Mutating a minibinder against an Aurantimicrobium carrier domain-containing protein

Our target was a carrier domain-containing protein from Aurantimicrobium.

Target sequence: MSTMFEETFIAHALRDYLRPIAGESEVKWMDLSLSAGEPVDAICMGLGIAEHFSVSLPPLFVEKIEAIEGLREIESQFIQEKLANLPTWWELAS

Starting binder sequence: MSEEEEERLRRFAKRLEFIRYLIEKLIEIILEDDEDISEEEKIEKIEKEAKLIKLIIRALRELAEE

Folding the sequences together gives this model.
Amino acid sequence: MSTMFEETFIAHALRDYLRPIAGESEVKWMDLSLSAGEPVDAICMGLGIAEHFSVSLPPLFVEKIEAIEGLREIESQFIQEKLANLPTWWELAS
Amino acid sequence: MSEEEEERLRRFAKRLEFIRYLIEKLIEIILEDDEDISEEEKIEKIEKEAKLIKLIIRALRELAEE
């Protein structure tokens, strides 16, 4: 059983990270899930936004997302698929 | 097709992908084995289903407004 607080923290951090890159209109879609009390779905939406804008995530951030426990199989599959589709951190740096 | 129209279509497709994910999750929850779960657990499952249905409806409305 994962802690609701940690998932919510990750979702908000992802939203804040994406806001200057993707814009407010994009990140408001994460707010649909957050306001519904569904932080894992907000993370999924945020990863989709990152994919759309080809945004890499810092490795520590990826580690936090991958460490989320208690996920349903479909949630984990969606997250892993999106993470695999993002550019790697060193690709962005080069 | 303009660059701006292409961008809108790509966003629309990403929104549909997310909604598909929500629907697939809802179906998974509905099909969960309810054998030998407590009445309290059954209520919690119904609450999860309702929450997800509301989220799907809100997402569909937002999509229609874009």
């Amino acid at each position: 059983m994962s802690t609701m607080f940690e998932e919510t923290f990750i979702a908000h951090a992802l939203r804040d990270y994406l806001r200057p890159i993707a814009g407010e209109s994009e990140v408001k879609w994460m707010d649909l899930s957050l306001s519904a009390g569904e932080p894992v779905d907000a993370i999924c939406m945020g990863l989709g936004i990152a994919e759309h804008f080809s945004v890499s995530l810092p490795p520590l951030f990826v580690e936090k997302i991958e460490a989320i426990e208690g996920l349903r199989e479909i949630e984990s599959q969606f997250i892993q698929e999106k993470l695999a589709n993002l550019p790697t951190w060193w690709e962005l740096a080069s | 097709m303009s660059e701006e129209e292409e961008e809108r279509l790509r966003r629309f497709a990403k929104r549909l992908e997310f909604i598909r994910y929500l629907i697939e999750k809802l179906i998974e929850i509905i099909l969960e084995d309810d054998e030998d779960i407590s009445e309290e657990e059954k209520i919690e499952k119904i609450e999860k289903e309702a929450k997800l249905i509301k989220l799907i409806i809100r997402a569909l409305r937002e999509l229609a407004e874009e």

Every structure and every effect on binding described here came from computation, not experiment.

Consider first R15→K, in the binder's first helix. Relative to the starting design, predicted affinity rose. Lysine kept arginine's salt bridge to target E26 and its contact with W29, and also reached M45. Elsewhere, binder K51 gained a salt bridge to target E38, and binder L63 met target W29, so the benefit may have been spread across the interface. This candidate became the current lead.

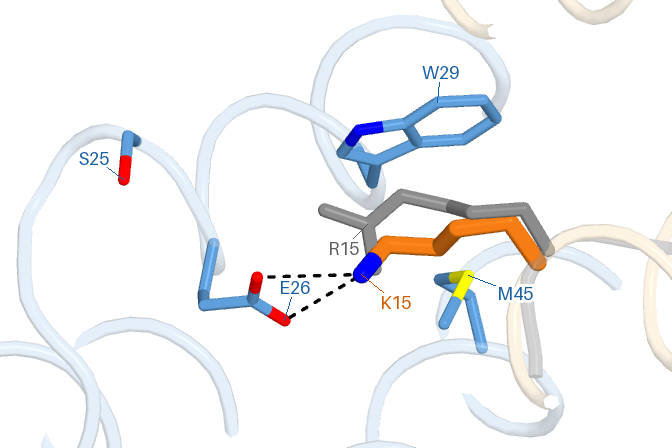
R15→K is shown with target S25, E26, W29 and M45, with the old side chain gray, the new one orange and the target's residues blue. Throughout, dashed lines are the polar contacts of just the one model drawn; the description keeps to bonds found in a majority of the models.

For R10→E, also in the first helix, the computed verdict was affinity-neutral. Either side chain only grazed target H52, which probably explains why reversing the charge mattered so little. The lead kept R10.

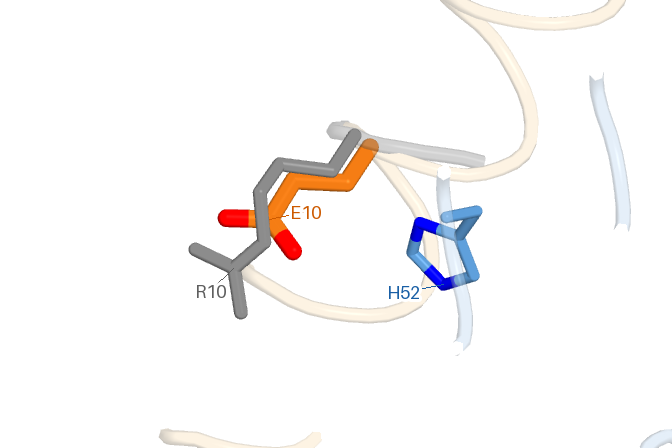
R10→E is shown beside target H52.

Applied one position along, R11→Y was predicted to be highly detrimental to binding. Arginine had formed a salt bridge with target E26 and rested against H52. Tyrosine still touched E26, but offered no positive charge and lost H52. That suggested a need for arginine's combination of charge and reach, and R11 stayed.

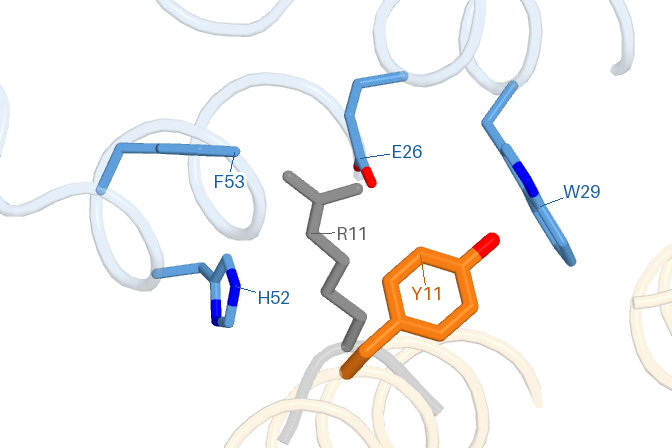
R11→Y is shown among target E26, W29, H52 and F53.

Now take E17→M, further along that helix. Predicted affinity fell below that of the current lead. Glutamate had sat near the like-charged target E51, but had also paired with target K82. Methionine found no lasting partner, and the bridge from binder K51 to target E38 disappeared too. The lost attraction apparently outweighed any relief from repulsion, and the mutation was dropped.

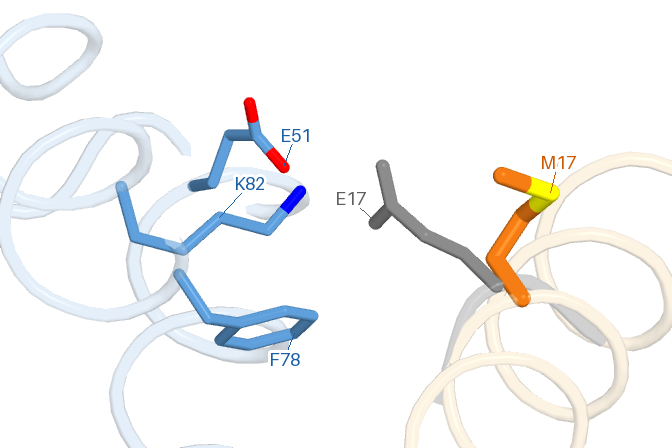
E17→M appears with target E51, F78 and K82.

The prediction for K14→R was neutral. In the first helix, lysine had touched target G48 and paired with E51, close to the positive K82. Arginine paired with target E26 instead and lay against G48, I49 and H52. Meanwhile, binder K15 lost target M45, and binder K51 lost its salt bridge. Gains and losses seemed to cancel, and the lead was unchanged.

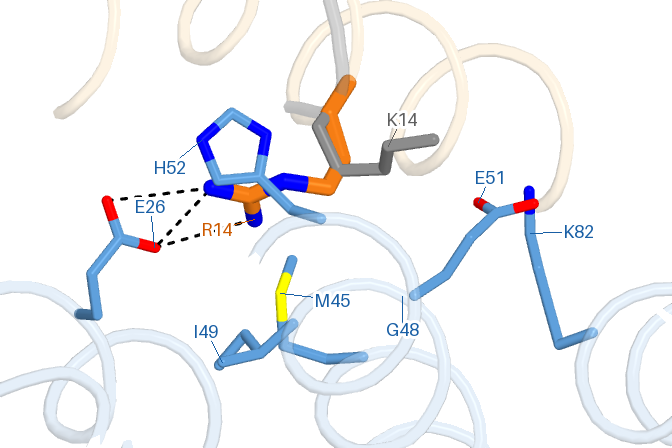
K14→R is shown with target E26, G48, I49, E51, H52 and K82.

Introduced into the binder's second helix, A59→P was predicted to harm binding severely. Alanine had only brushed target W29 and L32. Proline made fuller contact with both, but binder L55 lost target S33, and binder E62 lost target L32. Proline lacks the backbone hydrogen that a helix uses for hydrogen bonding, so distortion was a plausible cause. The candidate was set aside.

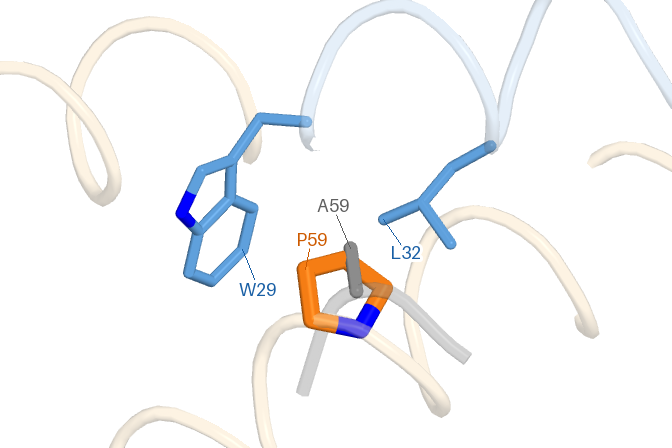
A59→P is shown beside target W29 and L32.

Consider E24→K, back in the first helix. Modelled affinity was neither raised nor lowered. Both side chains leaned on target I74, whose hydrocarbon side chain would have little preference between their charges. Binder K48 gained a salt bridge to target E38 without evident benefit, and E24 stayed.

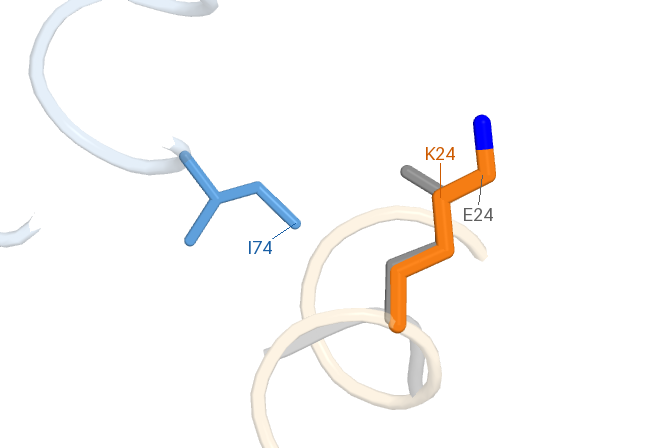
E24→K is shown next to target I74.

At the same position, E24→F came out as affinity-neutral in the prediction. Phenylalanine kept the contact with target I74, and binder K25 picked up a salt bridge to target E38. A hydrophobic ring might seem a better partner for isoleucine, but it found no additional target residue and was not adopted.

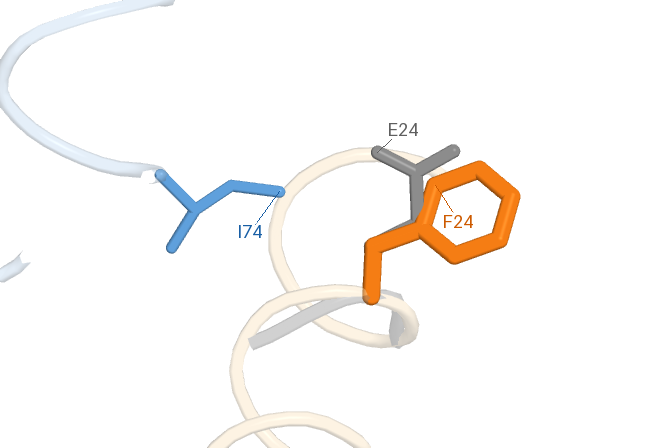
E24→F is shown next to target I74.

Applied to the second helix, K51→E was predicted to be neutral for binding. Lysine had lain against target E38 and formed a salt bridge with it, whereas glutamate had no persistent target contact. Binder K25 took up a bridge to E38, which may have compensated. The current lead stood.

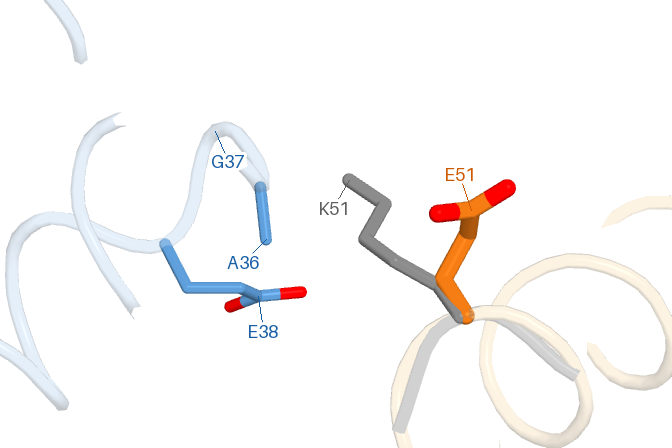
K51→E appears with target A36, G37 and E38.

Now consider E7→S, Y21→F, E24→F and E28→K together, all in the first helix. Predicted affinity was lowered. Serine lost the hydrogen bond from binder E7 to target H52. F21 stayed against target C44, I74, E75 and F78 but, lacking tyrosine's hydroxyl, lost both the hydrogen bond and the contact with D41. Binder F24 and K28 scarcely reached target I74. The missing hydrogen bonds were reasonable suspects, though no single mutation could be blamed, and none was kept.

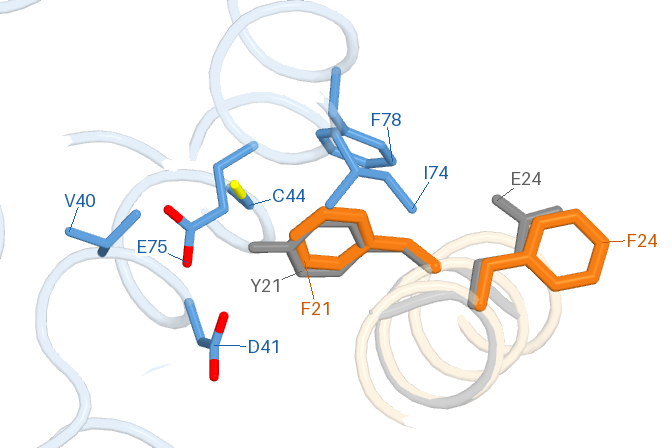
Y21→F and E24→F are shown with target D41, C44, I74, E75 and F78.

For K51→V, in the second helix, the computed verdict was strongly affinity-reducing. The binder could not be placed reliably on the target, leaving no new contacts to interpret. Losing lysine's bridge to target E38 seemed an insufficient reason, since glutamate had been tolerated here. Valine branches close to the backbone and suits helices poorly, but that explanation was only a guess. The lead kept K51.

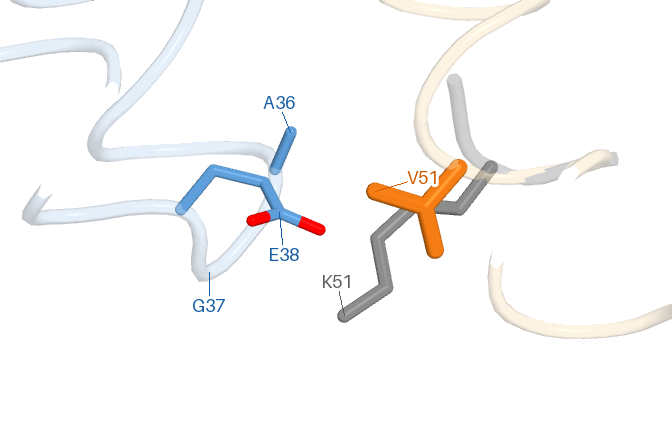
K51→V is laid onto the earlier design's pose, near target A36, G37 and E38.

Applied to the first helix, K14→Y was predicted to benefit binding. Tyrosine gave up lysine's salt bridge to target E51, but removed a positive charge from beside target K82. It kept the contact with target G48, added M45, I49 and H52, and formed a hydrogen bond to E26. Binder R11 also reached target F53, and binder E28 gained a hydrogen bond to the backbone of target I74. Arginine had reached much of the same patch without benefit, so a flat ring with a polar tip probably fitted it better. This candidate, carrying Y14 and K15, became the current lead.

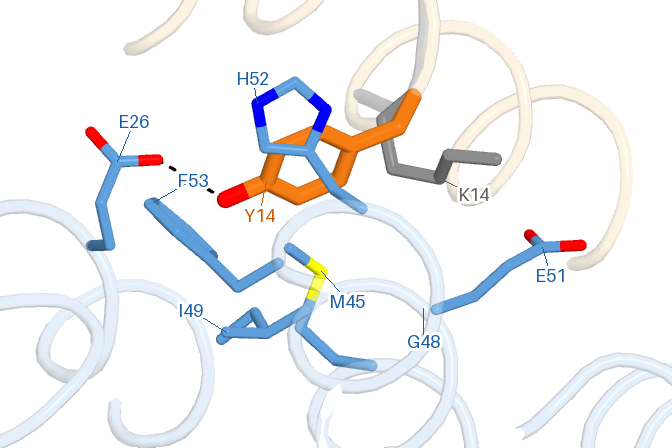
K14→Y is shown among target E26, M45, G48, I49, E51 and H52.

Take E28→L, late in the first helix. Modelled affinity stayed about level with the lead. Leucine remained against target I74 but lost the hydrogen bond to its backbone and a salt bridge to target R72. It also removed a negative charge near target E73, which may have balanced those losses. The candidate was not adopted.

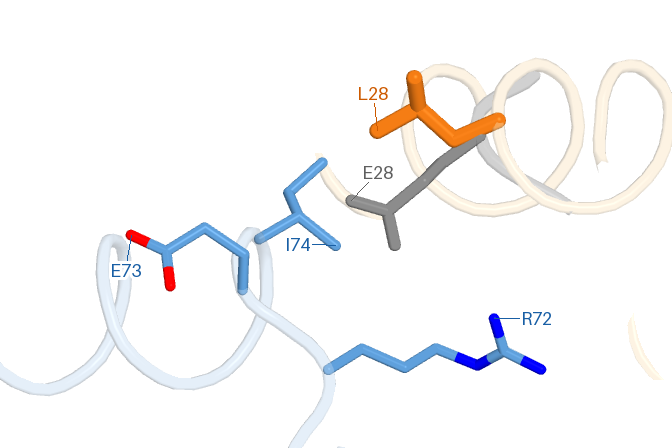
E28→L appears with target R72, E73 and I74.

For A59→L, in the second helix, the prediction was affinity-neutral. Leucine settled against target W29 and L32, which alanine had only brushed, and binder F18 and I19 also reached W29. However, binder R11 lost some contact with target E26, and binder E28 lost its bridge to target R72, perhaps offsetting the added hydrophobic contact. The lead did not change, but leucine's tolerance suggested that proline's problem had been its backbone rather than its size.

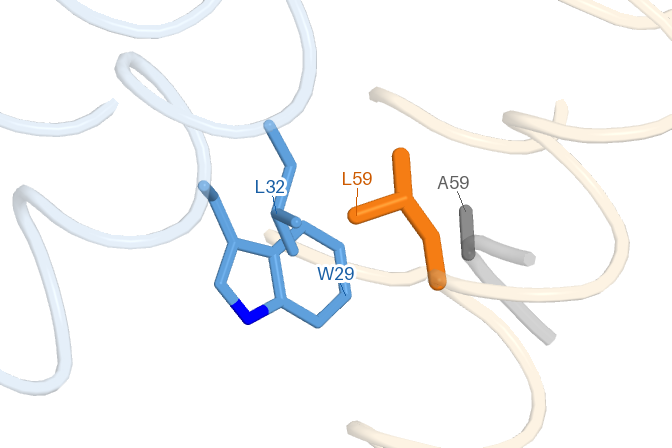
A59→L is shown beside target W29 and L32.

Applied together, E7→F, I29→F, L63→V and E66→R were predicted to be highly detrimental to binding. In the lead's first helix, E7 had hydrogen-bonded to target H52 and I29 had touched target R72. Binder L63, in the second helix, had rested on target W29, to which the terminal E66 made a hydrogen bond. No trustworthy arrangement of the new complex emerged, so contacts could not tell us which change did the damage. All four were discarded.

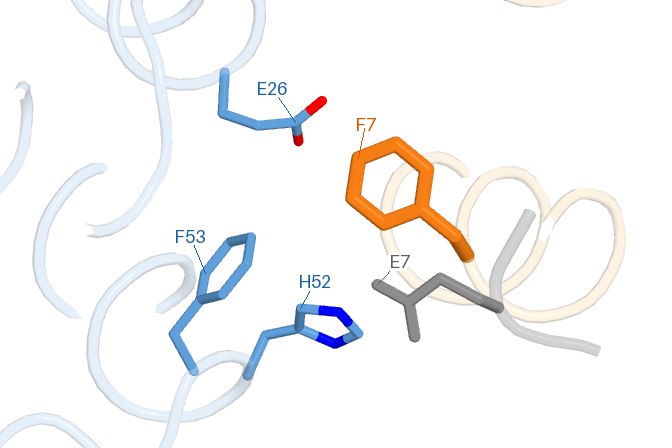
E7→F is laid onto the earlier design's pose, near target E26, H52 and F53.

Consider next F18→Q, L22→A, E32→D and L55→F. Predicted affinity fell far below the lead's. In the first helix, glutamine kept target M45, hydrogen-bonded to its backbone and touched W29, but lost phenylalanine's contact with D41. Alanine lost leucine's contact with that same aspartate. In the binder's loop, D32 preserved the bridge to target R72, while in the second helix F55 kept target L32 and exchanged S33 for K28 and W29. Binder R11 and Y14 lost contacts too. Stripping hydrophobic bulk from the middle of the interface was a plausible cause, but the effects could not be separated, and none of the mutations was kept.

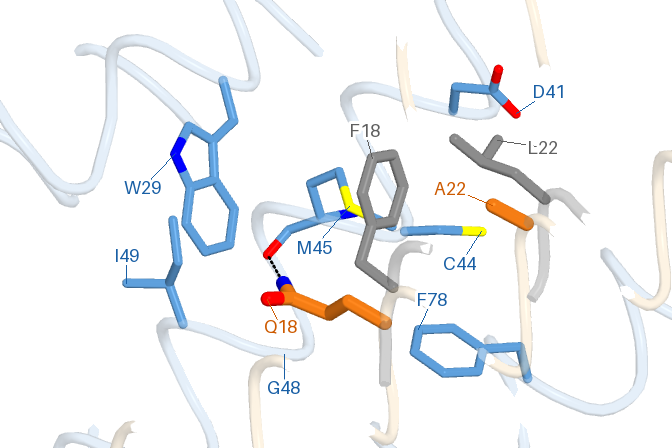
F18→Q and L22→A are shown with target W29, D41, C44 and M45.

The computed verdict on E24→V, in the first helix, was affinity-neutral. Valine touched target I74 as glutamate had, although binder E28 lost its salt bridge and hydrogen bond. With charged, aromatic and branched side chains all tolerated, position 24 seemed to contribute little specificity. The lead kept glutamate.

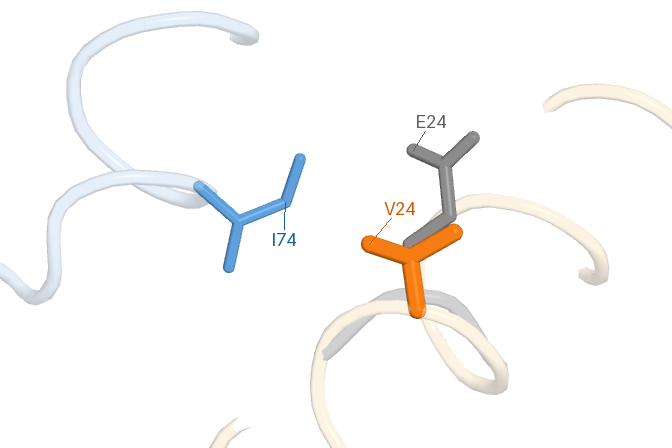
E24→V is shown next to target I74.

Applied as a group, E28→L, K48→H, K51→R and A59→L were predicted to benefit binding. In the second helix, K48 had sat near the like-charged target R72, whereas histidine, usually uncharged, made a hydrogen bond to target E38. Binder R51 maintained the salt bridge to E38. Binder L28 kept target I74 while giving up glutamate's polar interactions, and binder L59 lay against target W29 and L32, with binder F18 and I19 again reaching W29. Each leucine had been neutral alone, so the gain presumably came from the changes facing E38 or from the combination. All four were carried into the current lead.

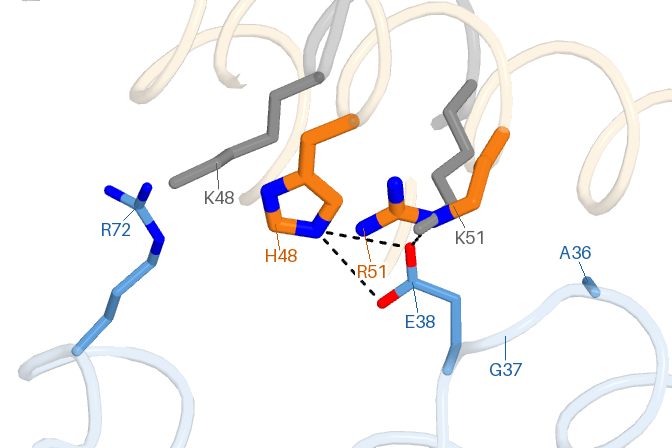
K51→R and K48→H are shown with target A36, G37, E38 and R72.

Now take R10→L, R11→K, K15→R and R58→D. Predicted affinity was lowered. In the first helix, position 10 still only grazed target H52. Binder K11 kept the bridge to target E26 but lost arginine's contacts with H52 and F53. Binder R15 retained target E26 and W29 and added a hydrogen bond to the backbone of S25. In the second helix, R58 had touched target L32 near the like-charged K28, whereas aspartate found no lasting partner. The losses at position 11 and the reversal of R15→K were plausible contributors, though this candidate isolated neither. It was set aside.

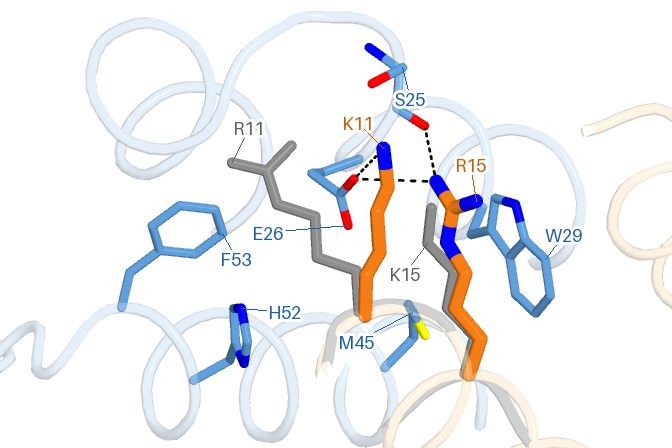
K15→R and R11→K are shown with target S25, E26, W29, H52 and F53.

The best design overall therefore carried K14→Y, R15→K, E28→L, K48→H, K51→R and A59→L. It was predicted to bind far better than the starting design, and its interface was modelled with confidence.

Final binder sequence: MSEEEEERLRRFAYKLEFIRYLIEKLILIILEDDEDISEEEKIEKIEHEARLIKLIIRLLRELAEE

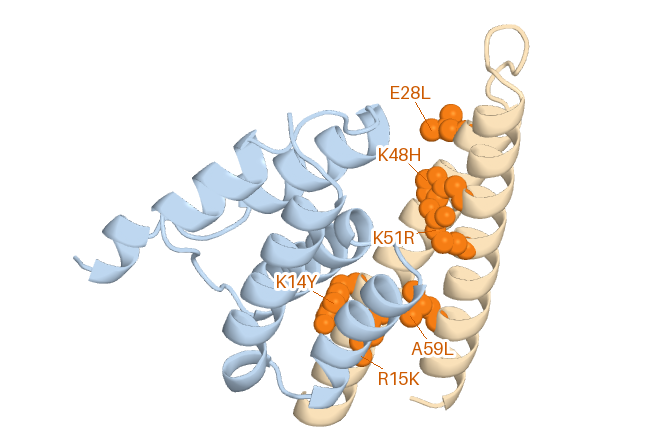
The whole final complex is shown with the target pale blue, the binder pale orange and the side chains that differ from the start as orange spheres.

So what did this target want from a binder? Along the first helix, the predictions favored arginine at 11, tyrosine at 14 and lysine at 15. Each offered a charge or hydrogen bond to target E26, and together they covered target W29, M45, I49, H52 and F53. Glutamate at 17, paired with target K82, was preferred to methionine. Binder F18, Y21 and L22 supplied large side chains around target D41, although the evidence for keeping them came only from grouped mutations. Binder K25 bridged target D41 and E75 but was never varied.

On the second helix, the predictions favored H48 and R51 as polar partners for target E38, with L59 against target W29 and L32, but only as a set that included binder L28. Positions 10 and 24 were forgiving. The predictions argued against proline at 59, valine at 51 and tyrosine at 11 and, more tentatively, against removing the hydroxyl at 21 or the hydrophobic bulk at 18 and 22.